# Mutations in an antibody Fv against an acyl-CoA thioesterase

The target, an acyl-CoA thioesterase from the Terrabacteria group: MAEPARFYHTLRVRYSEIDGQGIVFNSHYMTYCDVAITEYFRNLGILVVGDDAFEFALVRATLEFKRPARLDELLDVHVAVPRLGNKSFTARFEIYPHEDKRPGSPYLEAEIIYVSYCVEEGRAIPVPDRVRERIERYERTGI

The starting Fv, numbered sequentially along each chain: VH: QVQLQESGPGLVKPSETLSLTCSISGVSVLSYEWSWIRQSPGKGLEWIGYIFGESVTDYNPSLKSRLTISVDTSKNQFSLKITSVTAADTAVYYCASNSGRLGSAFDYWGQGTPVTVSS VL: EIVLTQSPATLSVSPGGRASLSCRASQSVGNRLSWYQQKPGQAPRLVIYGASKRATDISPRFSGSRSGTDFNLTISRMQSGDFAVYFCQQSSSNLLTFGQGTKLEIK

A model of the two together, with the target as the first chain:
């Protein structure tokens, strides 16, 4: 079993995210992944908003719902980028309870495929060199 | 053990549609960036176009109006169609991948399939 | 469109010798330049990526270098399997382009 990715972001499940059965409604797990990938890039000094932001778009997401998370739990959303192509990259997400990260414990596993994107041109573009270099270094070394 | 194999007719009549398929094994067709590349006899290599996922495409502008690249996930394949072919489309056609392990380079290639456009 | 101009068109080298192949880009491509080896009847094989990094299982006899928009592939101690056509390729722009090739043949 692979160890969880070294990067994670911690968030708490909010009341508004709960369905009528007291568990997180499935769609909110996508938001958790989005928050986490944003914090992943922030940790690398890569802006996701503003004039110099790295623009990328979601192309495909595959989510495996392992077991439900509940109100007021602390969740660690682990993120890695195991693949970095010319114009695309793949992020892998695992969501664990903050206090229990055994291999069988995750709430969610996800694989999300993104494309480097130019909003003005409406098309995919090569991943910028600054972004590629920082992701590659971090995935190799942790710094 | 990622492997790519081109298939399709070796002879296409002028003005008809060239249609090729690349069969993928060892990885999902949704996982890598995939390109079609052709090589005319005695000429260099020409990039035709790219697909990622099922819908993110980019095409060589010189061919764009005649191209379609698409994915068939059930067969783990991606395909090329070029409409209104002429003798200038005679070439060996390769499918190739960028897996992301070796930067922006094409690291896996099919064997190539020759296509002749002739009446 | 970024044009890659390779020189010479043909290079003759004795076995055991050293080859130096040139690729010049018409505008900056950074380090997004790759080199491929192609033998007759075969698909291209990646040799160098990122201007200077060797692909998987490529002998250290192969090295790539960059000076501005000028790129070189150097092959030392030439072996029989190294005689082939070599292409450079850029991936800096959305339109990917290849050089026209350099044929490396036995002197």
């Amino acid at each position: 079993m692979a160890e969880p990715a070294r990067f994670y972001h911690t968030l708490r499940v909010r009341y508004s995210e709960i369905d009528g059965q007291g568990i997180v409604f499935n769609s909110h797990y996508m938001t958790y992944c989005d928050v986490a990938i944003t914090e992943y890039f922030r940790n690398l000094g890569i802006l996701v908003v503003g004039d110099d932001a790295f623009e990328f778009a979601l192309v495909r997401a595959t989510l495996e719902f392992k077991r439900p998370a509940r109100l007021d739990e602390l969740l660690d959303v682990h993120v890695a980028v195991p693949r970095l192509g010319n114009k695309s990259f793949t992020a892998r997400f695992e969501i664990y309870p903050h206090e229990d990260k055994r291999p069988g414990s995750p709430y969610l596993e996800a694989e999300i495929i993104y494309v480097s994107y130019c909003v003005e041109e409406g098309r995919a573009i090569p991943v910028p060199d600054r972004v590629r270099e920082r992701i590659e270094r971090y995935e190799r070394t942790g710094i | 053990q990622v492997q790519l194999q081109e298939s399709g007719p070796g002879l296409v009549k002028p003005s008809e549609t060239l249609s090729l398929t690349c069969s993928i094994s060892g990885v999902s067709v949704l996982s890598y960036e995939w390109s079609w590349i052709r090589q005319s006899p005695g000429k260099g290599l020409e990039w035709i176009g790219y697909i990622f996922g099922e819908s993110v495409t980019d095409y060589n502008p010189s061919l764009k109006s005649r191209l379609t690249i698409s994915v068939d996930t059930s067969k783990n394949q991606f395909s090329l169609k070029i409409t209104s072919v002429t003798a200038a489309d005679t070439a060996v056609y390769y499918c190739a991948s960028n897996s992301g392990r070796l930067g922006s380079a094409f690291d896996y290639w099919g064997q190539g399939t020759p296509v002749t456009v002739s009446s | 469109e970024i044009v890659l101009t390779q020189s010479p068109a043909t290079l003759s080298v004795s076995p055991g010798g050293r080859a130096s192949l040139s690729c010049r880009a018409s505008q900056s491509v950074g380090n997004r330049l790759s080199w491929y080896q192609q033998k007759p009847g075969q698909a291209p094989r990646l040799v160098i990526y990122g201007a200077s990094k060797r692909a998987t299982d490529i002998s250290p006899r192969f090295s790539g270098s960059r000076s501005g928009t000028d790129f070189n592939l150097t092959i030392s101690r030439m072996q029989s399997g190294d005689f082939a056509v070599y292409f450079c390729q850029q991936s800096s722009s959305n339109l990917l382009t290849f050089g026209q090739g350099t044929k490396l043949e036995i002197k």

All structures and binding effects described here came from computation rather than experiment.

## Heavy-chain L30→G and G100→S

The first variant carried two heavy-chain mutations, L30→G in CDR-H1 and G100→S in CDR-H3. In the starting design, which served as the template, L30 rested against target R60, while G100 only grazed target loop residues R83, L84 and G85.

The modelled interface deteriorated sharply, and the Fv could no longer be placed reliably on the target. Removing the leucine side chain or crowding the glycine position could have been responsible, but the pair did not distinguish these explanations. The template was kept.

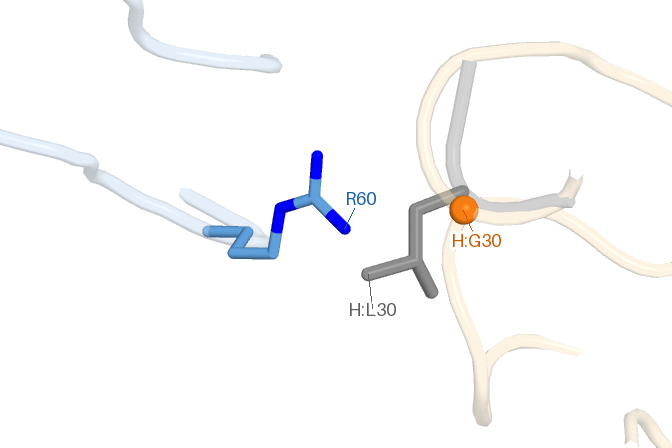
Heavy-chain L30→G beside target R60, with the old side chain in gray, the new residue in orange and target residues in blue. Here and below, any dashes link polar atoms that lie close in one sampled model; the description keeps to bonds found in a majority of the models.

## Heavy-chain S104→P

In CDR-H3, S104 lay against target N86 and formed a hydrogen bond with it. This variant substituted proline.

The modelled interface was essentially unchanged, so serine stayed. Proline still touched N86 but, having no hydroxyl, made no hydrogen bond. That bond was probably dispensable, or else the ring compensated for its loss.

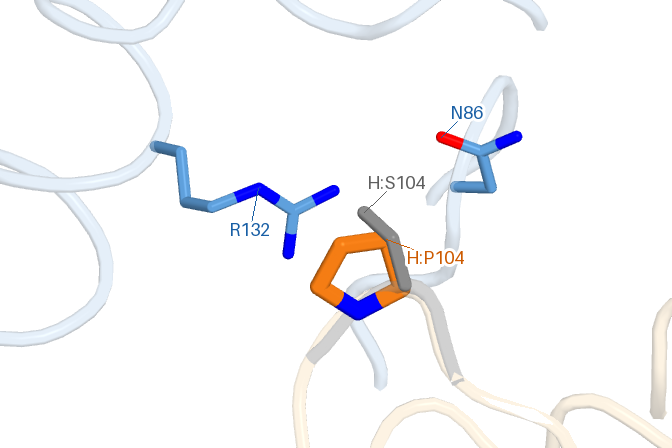
Heavy-chain S104→P with target N86 and R132.

## Heavy-chain G53→R

G53, in CDR-H2, had no consistent contact with the target and was replaced by arginine.

Overall, the modelled interface held steady, and the mutation was not retained. The arginine reached target I113 and R60, but brought its positive charge close to that of R60. Meanwhile, heavy-chain L30 lost contact with R60, and heavy-chain S31 lost its backbone hydrogen bond to target R83. Gains and losses apparently cancelled.

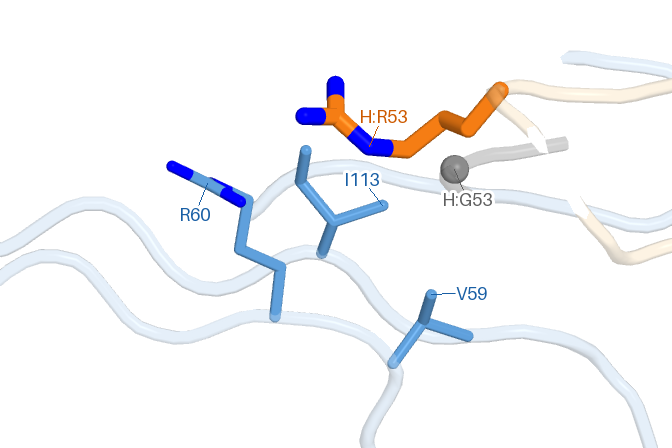
Heavy-chain G53→R with target V59, R60 and I113.

## Heavy-chain G100→Q

This variant changed only G100, the glycine skirting target R83, L84 and G85, to glutamine.

A severe deterioration of the modelled interface followed, leaving no dependable binding arrangement, and the template stood. Both variants that added a side chain here had fared badly, although only this one isolated the position. Glycine may have been needed because space was tight, or because CDR-H3 required backbone angles that other residues adopt poorly.

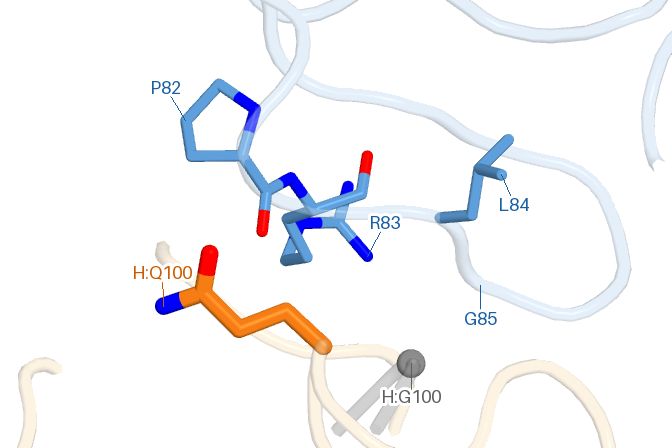
Heavy-chain G100→Q with target P82, R83, L84 and G85.

## Heavy-chain S31→N

S31, in CDR-H1, made a backbone hydrogen bond with target R83. It was mutated to asparagine.

The modelled interface neither improved nor deteriorated appreciably, and the mutation was set aside. The bond to R83 survived, as was reasonable for an interaction using the backbone. Heavy-chain S104 also gained a hydrogen bond to target R132, with no evident benefit.

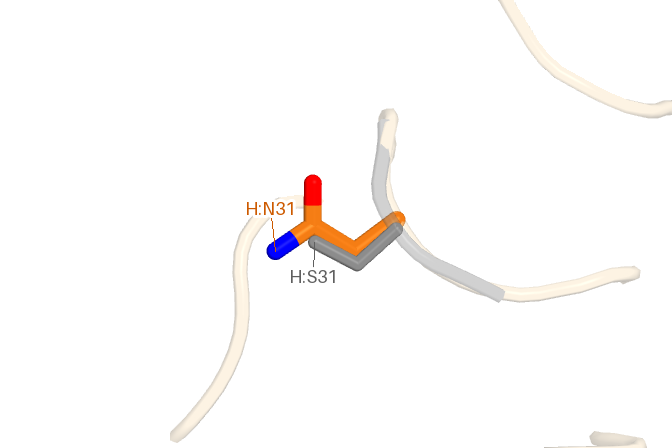
Heavy-chain S31→N, with no target residue near enough to be drawn.

## Heavy-chain S104→T

S104, the hydrogen-bonding partner of target N86, was next changed to threonine, which adds a methyl group.

The modelled interface improved, and this variant became the template. Threonine sat against N86 without the hydrogen bond, just as proline had, so the contacts alone did not explain the gain. Its branched side chain may have filled the space better or steadied the loop.

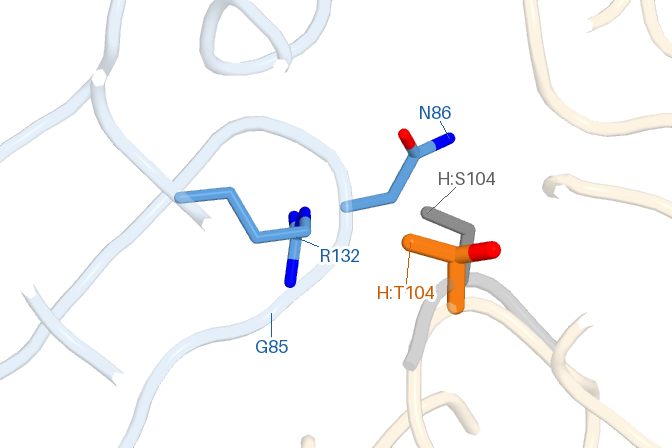
Heavy-chain S104→T with target G85, N86 and R132.

## Heavy-chain S99→Y

On the template now carrying T104, tyrosine replaced S99, a CDR-H3 residue that had only brushed target R83.

The modelled interface deteriorated greatly, and serine was kept. No trustworthy complex emerged for inspection, but the large aromatic ring may have clashed or reshaped CDR-H3. As with neighbouring G100, a faint contact had not meant that the position was free to vary.

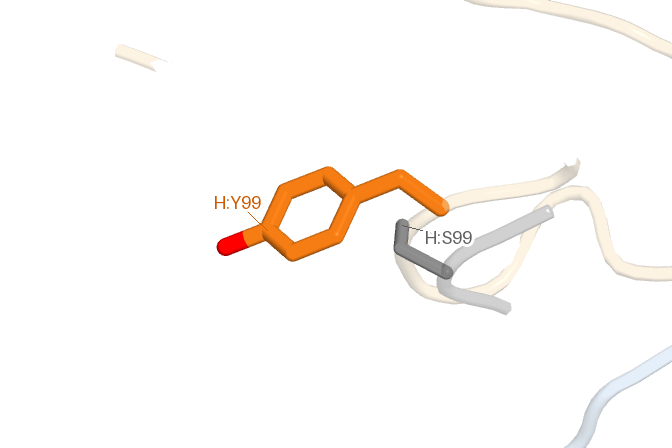
Heavy-chain S99→Y, with no target residue within drawing range.

## Heavy-chain D58→Q and light-chain S91→E

Heavy-chain D58, in CDR-H2, formed salt bridges with target K87 and R123. Light-chain S91, in CDR-L3, made marginal contact with target N86 and P126. They became glutamine and glutamate, respectively.

Together the mutations caused a large deterioration in the modelled interface, and neither was kept. The position of the Fv became uncertain. Neutral glutamine could not have preserved the salt bridges, a plausible cause, but the longer, charged side chain at light-chain 91 might also have interfered.

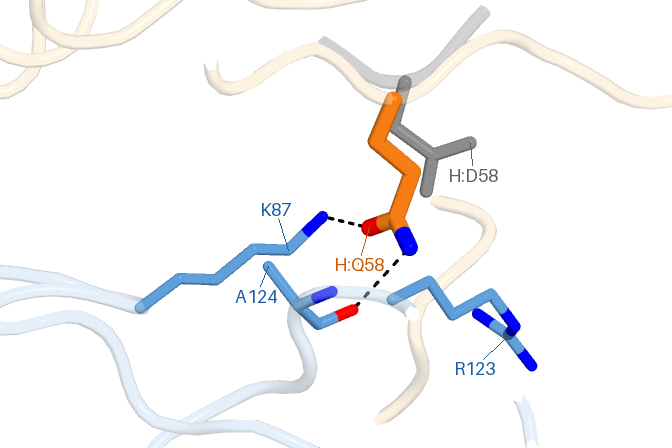
Heavy-chain D58→Q with target K87, R123 and A124.

## Heavy-chain E33→D and light-chain L96→F

Heavy-chain E33, in CDR-H1, nestled against target G85, N86 and S88. It hydrogen-bonded to the backbone of N86, K87 and S88, and also to the S88 side chain. This variant shortened it to aspartate and put phenylalanine in place of light-chain L96, a CDR-L3 residue at the fringe of target N86.

The modelled interface deteriorated markedly, with no convincing docked arrangement, and the template remained. Aspartate kept the charge but, being one methylene shorter, may not have reached the target backbone. Crowding by phenylalanine could not be excluded.

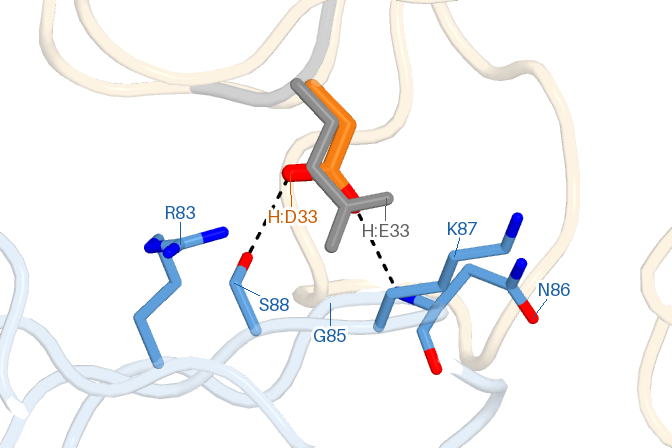
Heavy-chain E33→D with target R83, G85, N86, K87 and S88.

## Heavy-chain E33→G

Here E33 alone was changed to glycine, removing the side chain that met the target from G85 to S88.

Again the modelled interface deteriorated drastically, and glutamate stayed. Although no reliable complex was obtained, this single mutation tied the loss to position 33. The likely reason was that a carboxylate, held at the right distance, anchored the target loop by accepting several hydrogen bonds.

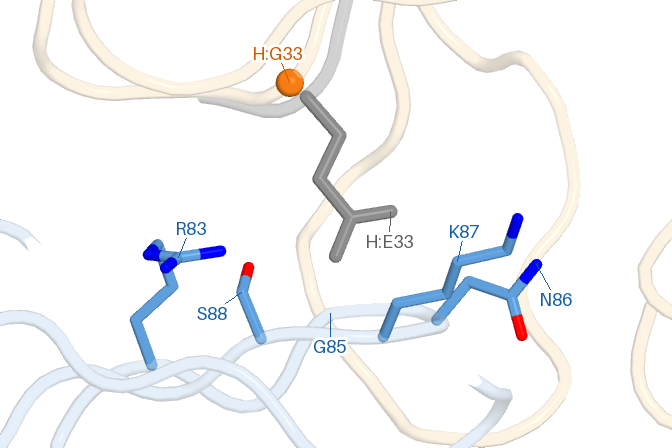
Heavy-chain E33→G, laid onto the template's pose, with target R83, G85, N86, K87 and S88.

## Heavy-chain N98→T

N98, in CDR-H3, touched target G85 and N86 only lightly in this template. Threonine was substituted.

The result was a steep deterioration of the modelled interface, with no settled placement of the Fv, so asparagine was retained. Such light contacts hardly explained the effect. The amide may have helped organize the loop, or threonine's branching near the backbone may have fitted poorly.

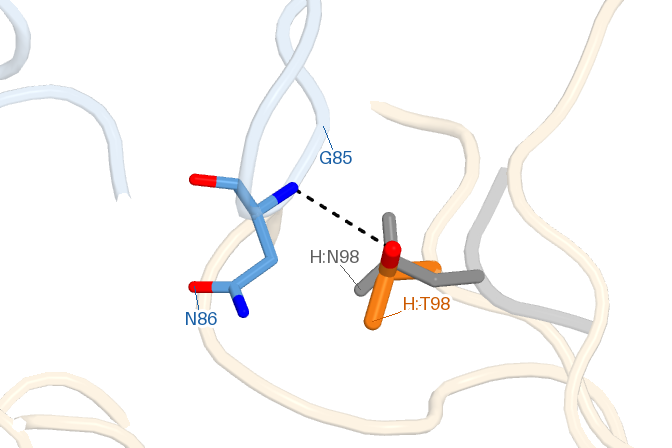
Heavy-chain N98→T with target G85 and N86.

## Heavy-chain L30→I and F52→L

L30, which leaned on target R60, became isoleucine. F52, a CDR-H2 residue lying across target strand residues V59, S88 and I113, became leucine.

With this pair the modelled interface improved, and both mutations entered the template. I30 preserved the R60 contact, while L52 kept S88 and I113 and exchanged V59 for target V115. Elsewhere, heavy-chain N98 took over from heavy-chain E33 against target G85, and light-chain N94 gained a backbone hydrogen bond with target K87. The smaller leucine may have let the Fv settle more snugly on this largely hydrophobic patch, but neither mutation could be credited separately.

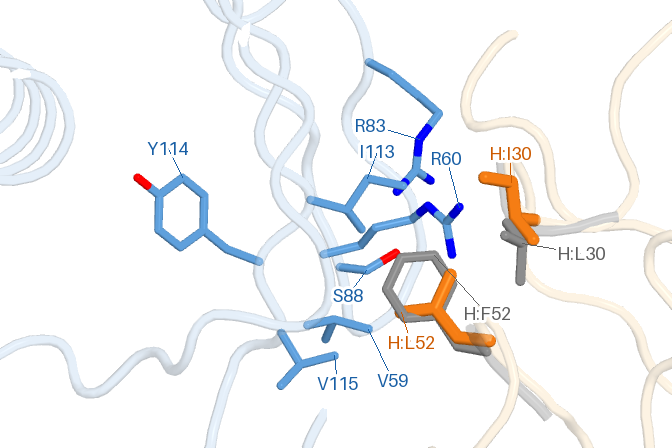
Heavy-chain L30→I and F52→L with target residues including V59, R60, S88, I113 and V115.

## Light-chain S91→F and N94→D

Both mutations lay in CDR-L3. S91 had scant contact with target N86 and P126. N94 rested on target R123, made a backbone hydrogen bond with target K87 and bonded to the backbone of target A124.

The modelled interface deteriorated substantially, and the template was retained. F91 pressed against N86, and D94 formed salt bridges with K87 and R123, but the hydrogen bonds made by N94 were gone. Heavy-chain N98 lost its G85 contact and a hydrogen bond to the N86 backbone, while heavy-chain E33 shifted contact from K87 to G85. The new salt bridges seemingly could not offset this disturbance, which either mutation might have caused.

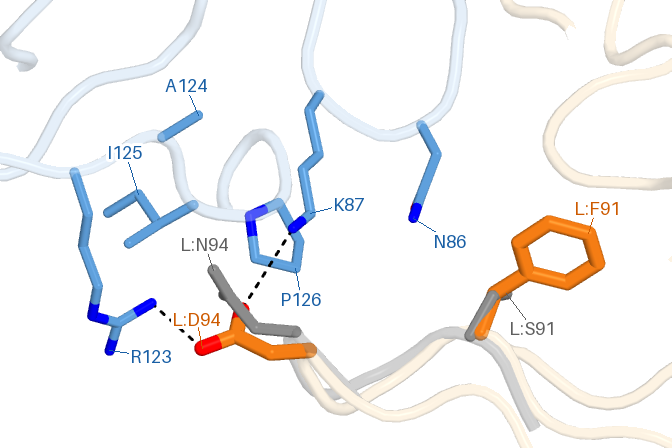
Light-chain S91→F and N94→D with target residues including N86, K87, R123 and A124.

## Heavy-chain T104→P

Proline was introduced at position 104 again, this time replacing the threonine that lay against target N86.

The modelled interface deteriorated, and threonine remained. Proline touched both N86 and target R132, so the extra contact did not account for the outcome. The result nevertheless agreed with the earlier comparisons, in which proline had only matched serine and threonine had surpassed it.

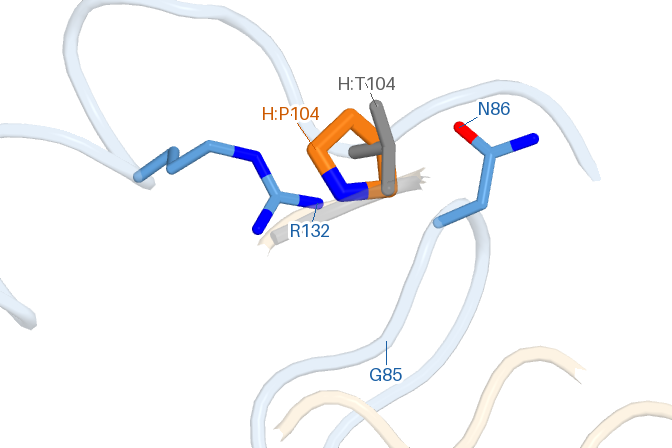
Heavy-chain T104→P with target G85, N86 and R132.

## The resulting design

The best design carried three heavy-chain mutations, L30→I, F52→L and S104→T. Its modelled interface was greatly improved over the start and was predicted with confidence.

Its sequences were: VH: QVQLQESGPGLVKPSETLSLTCSISGVSVISYEWSWIRQSPGKGLEWIGYILGESVTDYNPSLKSRLTISVDTSKNQFSLKITSVTAADTAVYYCASNSGRLGTAFDYWGQGTPVTVSS VL: EIVLTQSPATLSVSPGGRASLSCRASQSVGNRLSWYQQKPGQAPRLVIYGASKRATDISPRFSGSRSGTDFNLTISRMQSGDFAVYFCQQSSSNLLTFGQGTKLEIK

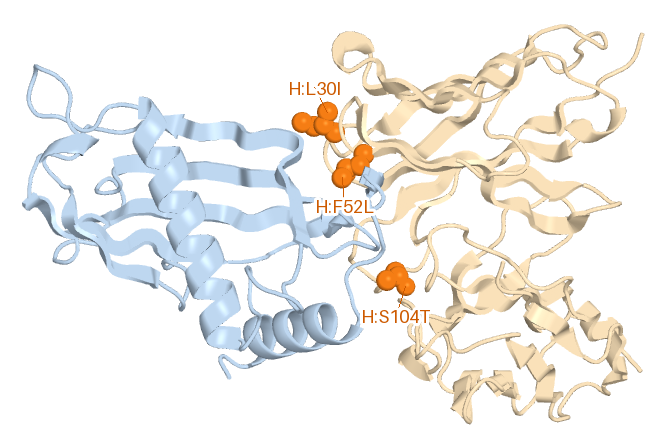
The final complex, with the target in pale blue, the Fv in pale orange and the side chains that differ from the start as orange spheres.

## What the target wanted from a binder

The predictions favored a close fit around target R83 to S88. Heavy-chain E33 supplied a long carboxylate side chain to the target backbone, supported by heavy-chain N98 and light-chain N94. Threonine was the best residue tried at heavy-chain 104, beside target N86, and hydrophobic heavy-chain I30 and L52 together suited target R60, I113 and V115.

In the final model, acidic heavy-chain D58 paired with target K87 and R123, and heavy-chain E54 with target R60. Light-chain R32 bonded to target N86 and V127 and paired with target D129, despite lying near the like charge of target R132. None of these three binder residues was tested alone.

The predictions disfavored removing the heavy-chain E33 side chain, replacing heavy-chain N98 with threonine, or adding bulk at heavy-chain S99 and G100. Larger residues at light-chain 91 and 96 were also suspect, though tried only alongside other mutations. Preserving the fit around the target loop appeared to matter more than adding contacts or salt bridges.